# Side-chain replacements in a nanobody against a 2'-5' RNA ligase family protein

The starting design was a 122-residue nanobody (VHH) set against a helical face of its target, a 2'-5' RNA ligase family protein from Microbacteriaceae. All structures and binding effects described here were predicted by computation, not measured.

Target sequence: MKHMVIVAPLEPLTVGESFVVPKFPLHMTLLPPFRVECDWLELSAVVEAIADGTGCLVVDVVGQEGFGPGGGIMVSLVRATDSLLNVHLGLTEALRPLGWTAQEADYNGSGFRPHITGNNEEQVLRGQHFILGEMAIVEMLDLPTVRATYQLSGEGGPTE

Starting design: QVQLVESGGGLVQAGGSLRLSCAASGRNFSILLMGWFRQAPGKERDIVAAIGIRKGTAYYADSVKGRFTISRDNAKNTVYLQMNSLKPEDTAVYYCNALFENPKTGRPEFSWGQGTQVTVSS

Folding the sequences together gives this model.
């Protein structure tokens, strides 16, 4: 079972692209590393459906913190708005019947902390503001590889 | 809740065709995705095809590509599965399912139909 992550990149990604880890483009993680028990077709269809219902994501950078074992991964914290939490929770709820399991449970659900993960060439600073219009599925191999991208253009939340 | 009503199953000879329909009904819901799964005796339920409701993007399992076509009629909240060149291996109970936004929680949920039997004789 391969590990995946779902991200909102700061700049558009290209399907099939791979990156050495220190050069992975700036992104906000929407769903931390996970596995599913479904095939690619099911995963792809569900994530596209969620993305189609999601508007562009507003990102306000509010600080920095070390994440991961030993705090070695420096990230820029993003204001935890209802819209970001709802996208995260929507993804977890839609994928749960497909055998979704989180690699690190502490960073999912109520423990979800939106952030931008940088690389060795770029970082974002407190006070910066972004509007993110893309969601991507990245397969976490020795070289993280972009498997799909989706434009965020729909209406968020419930419709009466 | 979204209710799903399937129709169109039956018995057909190999090489024949069937068309399944799945109509969604209920109040104050938004359907995001509709699809068909199938389950043969003693096997797990497998996806057959799915279609996104807003953009109409269609997905197919490799085993049915070129033979099955999924389509939608958004005005009727209905999806169709046209099954051509049927094989005995296609024999299964076919389930419609839908991913919808629950109006009370705002979160996505799945709903499933009761299933319709498709039997392909050799």
């Amino acid at each position: 079972m391969k590990h995946m992550v779902i991200v909102a990149p700061l700049e558009p990604l290209t399907v099939g692209e791979s990156f050495v880890v220190p050069k992975f483009p700036l992104h906000m993680t929407l769903l931390p590393p996970f596995r599913v028990e479904c095939d690619w077709l099911e995963l792809s269809a569900v994530v596209e459906a969620i993305a189609d219902g999601t508007g562009c994501l507003v990102v306000d950078v509010v600080g920095q913190e070390g994440f991961g074992p030993g705090g070695g991964i420096m990230v820029s914290l993003v204001r935890a708005t209802d819209s970001l939490l709802n996208v995260h929770l929507g993804l977890t709820e839609a994928l749960r019947p497909l055998g979704w399991t989180a690699q690190e449970a502490d960073y999912n659900g109520s423990g979800f902390r939106p952030h931008i993960t940088g690389n060795n060439e770029e970082q974002v600073l407190r006070g910066q503001h972004f509007i993110l219009g893309e969601m991507a599925i990245v397969e976490m191999l020795d070289l993280p590889t972009v498997r799909a991208t989706y434009q965020l253009s729909g209406e968020g939340g419930p419709t009466e | 809740q979204v209710q799903l009503v399937e129709s169109g199953g039956g018995l057909v000879q190999a090489g024949g065709s069937l068309r399944l329909s799945c109509a969604a009904s209920g109040r104050n819901f938004s359907i995001l995705l509709m699809g068909w799964f199938r389950q043969a005796p003693g096997k797990e339920r497998d996806i057959v095809a799915a279609i996104g409701i807003r953009k109409g993007t269609a997905y197919y399992a490799d085993s049915v590509k070129g033979r099955f076509t999924i389509s939608r009629d958004n005005a009727k909240n209905t999806v169709y599965l046209q099954m051509n060149s049927l094989k005995p291996e296609d024999t299964a109970v076919y389930y419609c399912n839908a991913l919808f936004e629950n109006p009370k929680t705002g979160r996505p949920e799945f709903s499933w139909g009761q299933g319709t039997q498709v039997t392909v004789s050799s």

Numbering runs sequentially along each chain, not by an antibody scheme. Along one target helix, the binder's framework residues F37 and I47 met E42, and its CDR1 residue L33 lay against A45 and V46. From CDR2, T57 and Y59 hydrogen-bonded to target E48, while R54 and K55 engaged target D52. In CDR3, P108 rested on target I50, G90 and A94, and F110 on target P97.

Each trial made replacements in the parent, meaning the best binder design up to that point.

## Trial 1: L to P at position 32

This CDR1 replacement ranked far lower than the parent. L32 had only grazed target A49 and I50, yet the variant could not be placed reliably on the target. Proline restricts the backbone and lacks an amide hydrogen, so it may have distorted the loop.

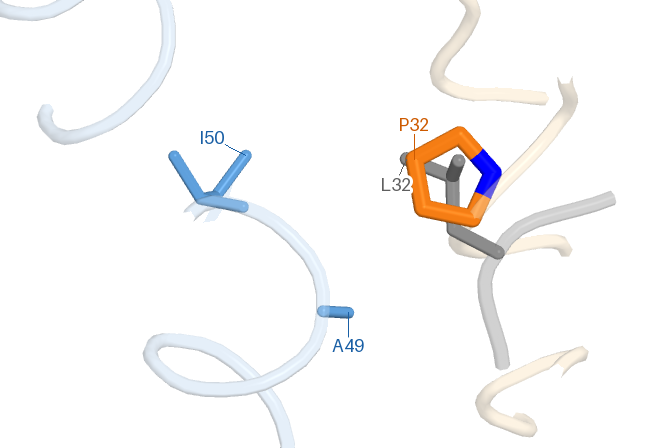
L to P at position 32 near target A49 and I50, with the old side chain gray, the new one orange and target residues blue. Here and below, any dashes link polar atoms that lie close in one sampled model; the discussion ignores those that don't recur across predictions.

## Trial 2: E to D at position 101 and P to A at position 108

The calculation strongly disfavored this CDR3 pair. E101 had made no consistent contact, whereas P108 had covered target I50, G90 and A94. No dependable pose emerged. Losing the proline's nonpolar surface was a plausible cause, but neither replacement was tested alone.

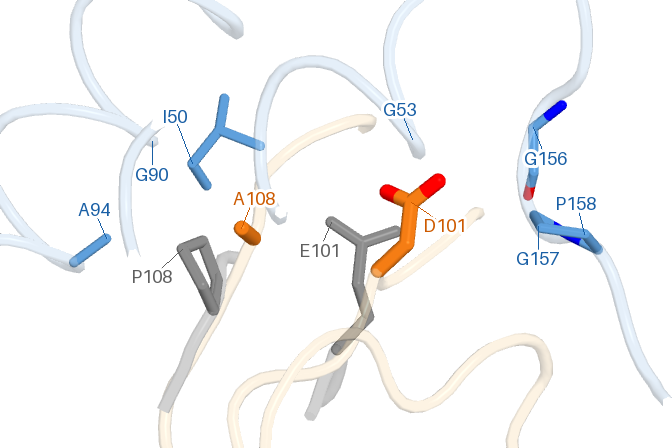
E to D at position 101 and P to A at position 108, with target I50, G53, G90 and A94.

## Trial 3: E to R at position 101 and F to W at position 110

This variant was more likely to bind, by the model, and became the parent. Unlike the glutamate, R101 hydrogen-bonded to the backbone of target G53. W110 kept the contact with target P97, added V46 and A94, and hydrogen-bonded to the A94 backbone. Tryptophan offers a larger ring system and an NH donor that phenylalanine lacks.

Elsewhere, binder L33 reached target A49, L99 reached A94, and R107 bonded to N86, while binder T57 lost E48 and P108 lost A94. Either replacement, or both, could have supplied the gain.

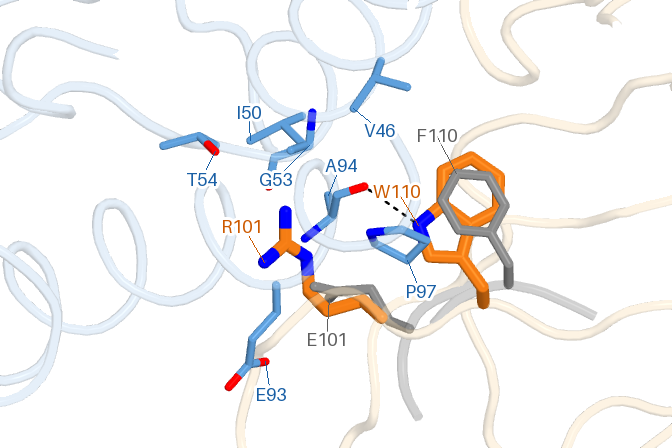
E to R at position 101 and F to W at position 110, with target V46, G53, A94 and P97.

## Trial 4: P to N at position 108 and W to M at position 110

Together these ranked far lower. The parent's P108 had lain on target I50 and G90, and W110 on V46, A94 and P97; the variant's placement was uncertain. Asparagine brought a polar group to a nonpolar patch, and methionine lacked the ring and its donor, so either could have hurt.

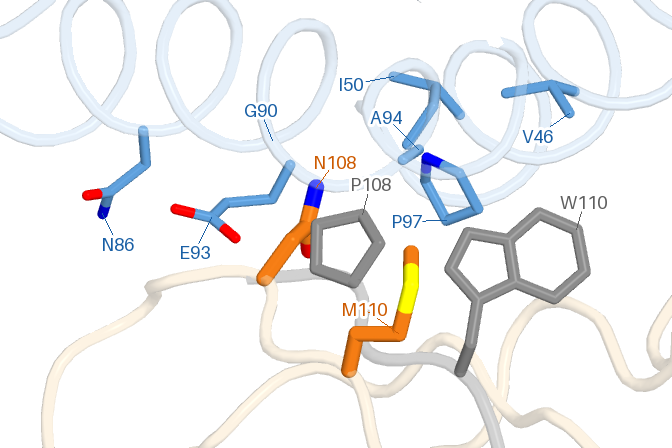
P to N at position 108 and W to M at position 110, with target V46, I50, G90, A94 and P97.

## Trial 5: L to I at positions 33 and 99

By the model, this variant was far less likely to bind. L33 had contacted target A45, V46 and A49, and L99 in CDR3 had contacted A94, but the isoleucines gave no trustworthy pose. Branching closer to the backbone may have fitted poorly against the helices at one position or both.

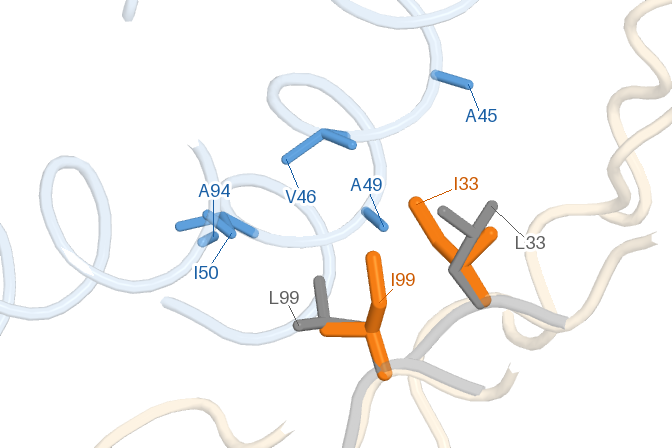
L to I at positions 33 and 99, overlaid on the parent's pose, with target A45, V46, A49 and A94.

## Trial 6: K to S at position 55

This CDR2 replacement ranked about level with the parent and was not kept. K55 had formed a salt bridge with target D52, whereas serine only brushed E48 and D52. The bridge apparently contributed little, as often happens when water competes for both charges.

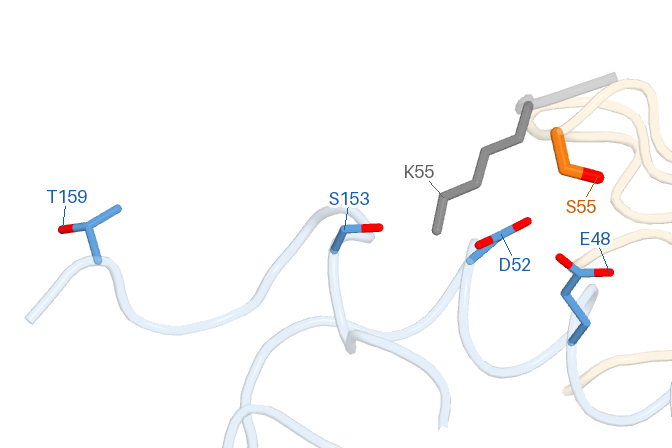
K to S at position 55, with target E48 and D52.

## Trial 7: K to Y at position 55

Tyrosine was disfavored by the calculation. It still lay against target D52 but made no salt bridge, and binder R107 lost its hydrogen bond to target N86. Since serine had given up the charge without evident cost, the ring's bulk or the lost distant bond seemed a likelier explanation.

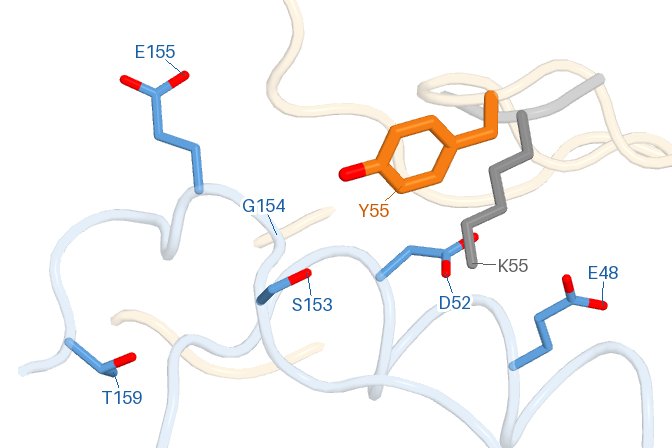
K to Y at position 55, with target E48, D52 and S153.

## Trial 8: L to V at position 33

Valine ranked far lower. Leucine had spanned target A45, V46 and A49, and without it the model found no convincing pose. The shorter, beta-branched valine probably could not fill the same space. This single replacement showed that position 33 was sensitive on its own.

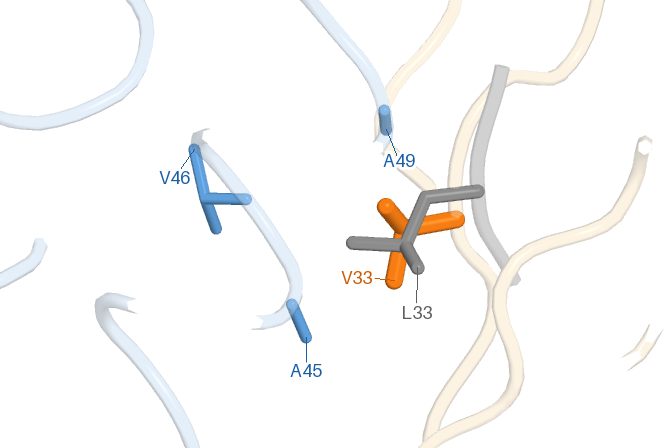
L to V at position 33, with target A45, V46 and A49.

## Trial 9: L to W at position 33 and A to M at position 50

This pair was heavily disfavored by the calculation. Binder A50, in CDR2, had lacked a stable target contact, while L33 already touched the helix at A45, V46 and A49. Two larger side chains may have crowded the interface, though no reliable pose was available to show it.

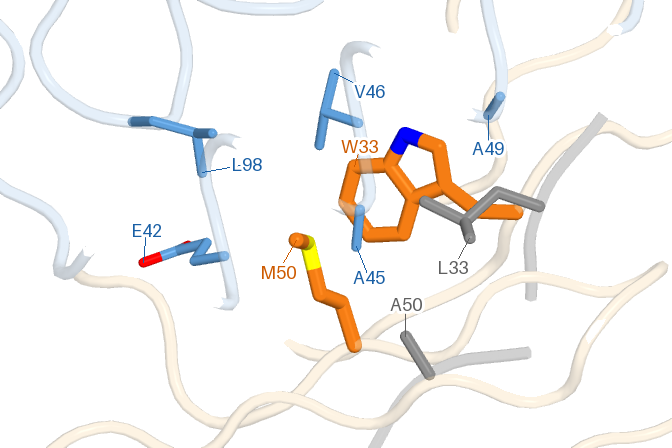
L to W at position 33 and A to M at position 50, with target E42, A45, V46 and A49.

## Trial 10: L to M at position 33

Methionine left the design less likely to bind, by the model. It touched target A45, V46 and A49 just as leucine had, so the contacts did not explain the drop. Its flexible chain may have fitted less snugly or cost more to hold still.

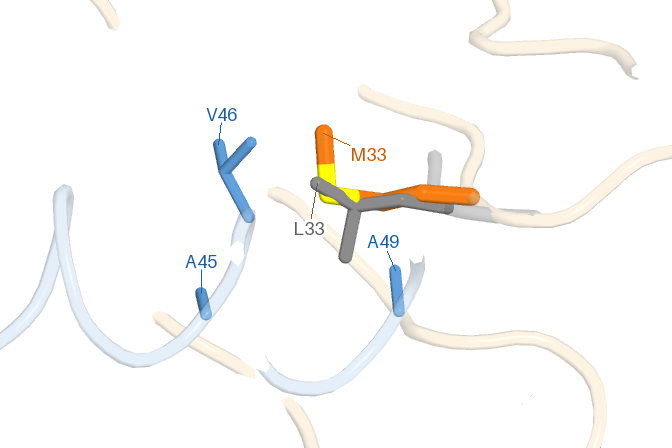
L to M at position 33, with target A45, V46 and A49.

## Trial 11: P to V at position 108

The calculation favored valine, and it was carried forward. V108 kept the contact with target G90 but lost I50. Meanwhile, binder R101 gained a hydrogen bond to target T54, and the backbone of binder T105 gained one to N86. Removing proline's constraint while staying nonpolar may have let CDR3 settle better.

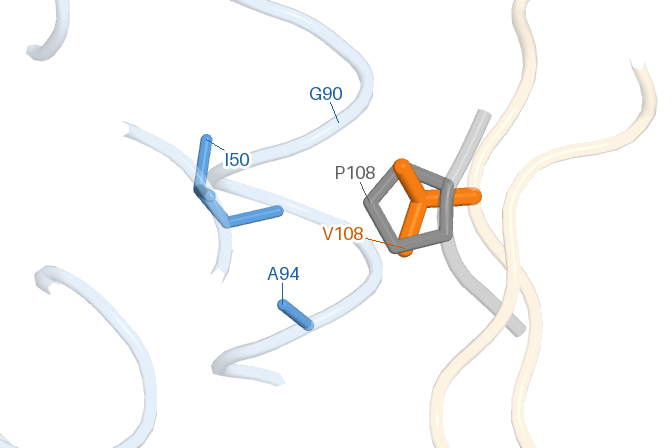
P to V at position 108, with target I50, G90 and A94.

## Trial 12: G to M at position 106

This CDR3 replacement ranked far higher and gave a new parent. Glycine had scarcely reached target N86, whereas methionine laid a side chain against it. Binder I47 gained contact with target L41, R54 with G154, and T57 regained its hydrogen bond to E48. The two hydrogen bonds added in trial 11 disappeared, as did the packing of binder L32 against target A49. Covering N86 plausibly helped, although the changes extended across the interface.

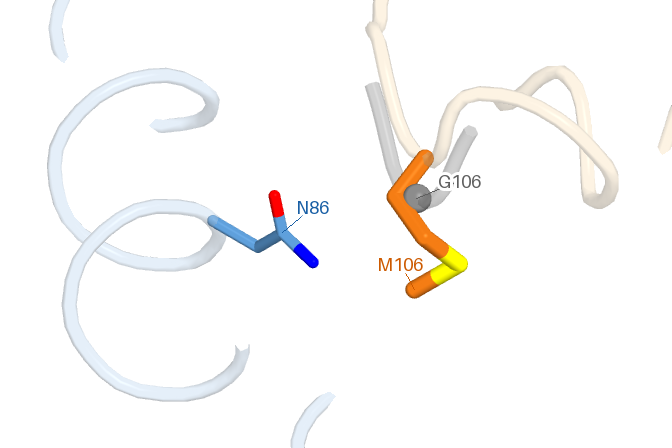
G to M at position 106, with target N86.

## Trial 13: K to A at position 55

Alanine was neither favored nor disfavored, so the parent stood. The salt bridge and packing with target D52 gave way to a hydrogen bond from the binder's backbone at A55 to D52. As with serine, the positive charge appeared dispensable.

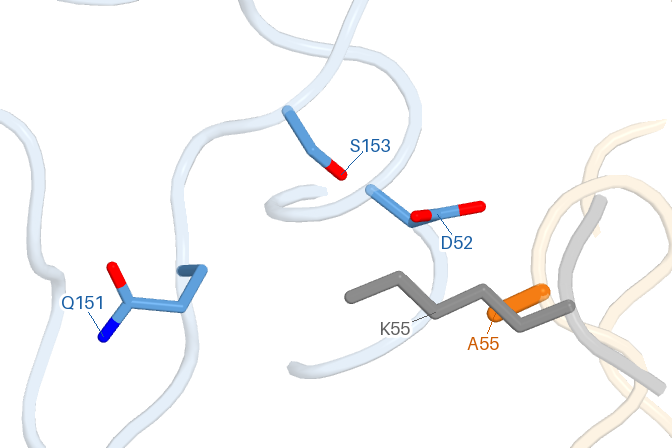
K to A at position 55, with target D52, Q151 and S153.

## Trial 14: S to R at position 30

By the model, this CDR1 variant was about as likely to bind as the parent, and it was set aside. Neither serine nor arginine made a persistent target contact, so the added charge probably had no partner to work with.

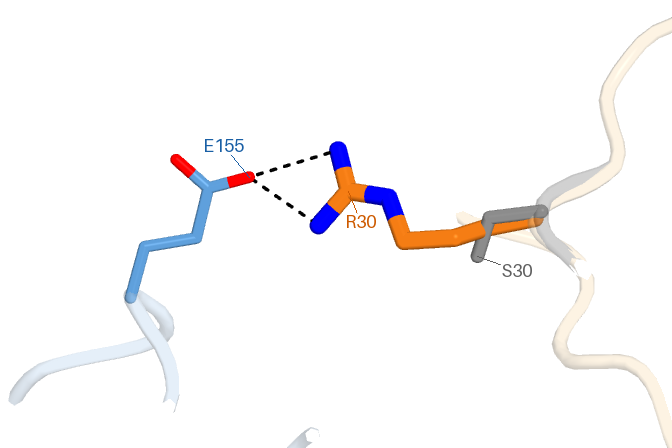
S to R at position 30, with target E155.

## Trial 15: L to E at position 32

Glutamate ranked far lower. Leucine had lightly touched target A49 and I50, and glutamate just as lightly touched A49 and G53. Binder R54 lost target S153 and G154 while gaining G53, binder Y59 lost S44, and binder L99 and R101 picked up I50. A negative charge beside a nonpolar patch on an acidic helix may have shifted the fit unfavorably.

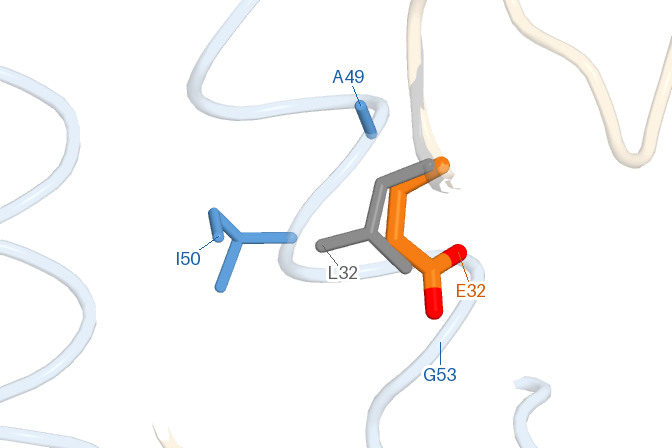
L to E at position 32, with target A49, I50 and G53.

## The final design and what the target wants

The best design came from trial 12 and ranked far higher than the start, with a confidently predicted interface. It carried four CDR3 replacements: E to R at position 101, G to M at position 106, P to V at position 108 and F to W at position 110.

Final design: QVQLVESGGGLVQAGGSLRLSCAASGRNFSILLMGWFRQAPGKERDIVAAIGIRKGTAYYADSVKGRFTISRDNAKNTVYLQMNSLKPEDTAVYYCNALFRNPKTMRVEWSWGQGTQVTVSS

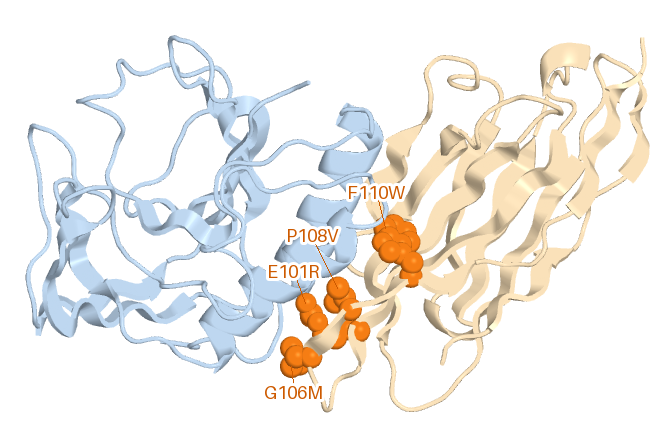
The final complex, with the target pale blue, the binder pale orange and side chains that differ from the start as orange spheres.

The predictions favored a closely fitted nonpolar center: binder L33 against target A45, V46 and A49, L99 against A94, V108 against I50, G90 and A94, and W110 against V46 and P97. They strongly preferred methionine to glycine at binder position 106, beside target N86. R101 and W110, favored as a pair, both hydrogen-bonded to the target's backbone.

Around that center, the favored design met the target's acidic residues with polar partners: binder T57 and Y59 at E48, R54 at D52, and R107 at E93, though none of these four was varied. Binder position 55 accepted lysine, serine or alanine, and position 30 tolerated arginine.

The predictions argued against proline or glutamate at binder position 32, tyrosine at 55, and valine or methionine at 33. Every variant that gave up L32 or L33 ranked lower, so the calculation favored keeping both leucines and building out the CDR3 contacts.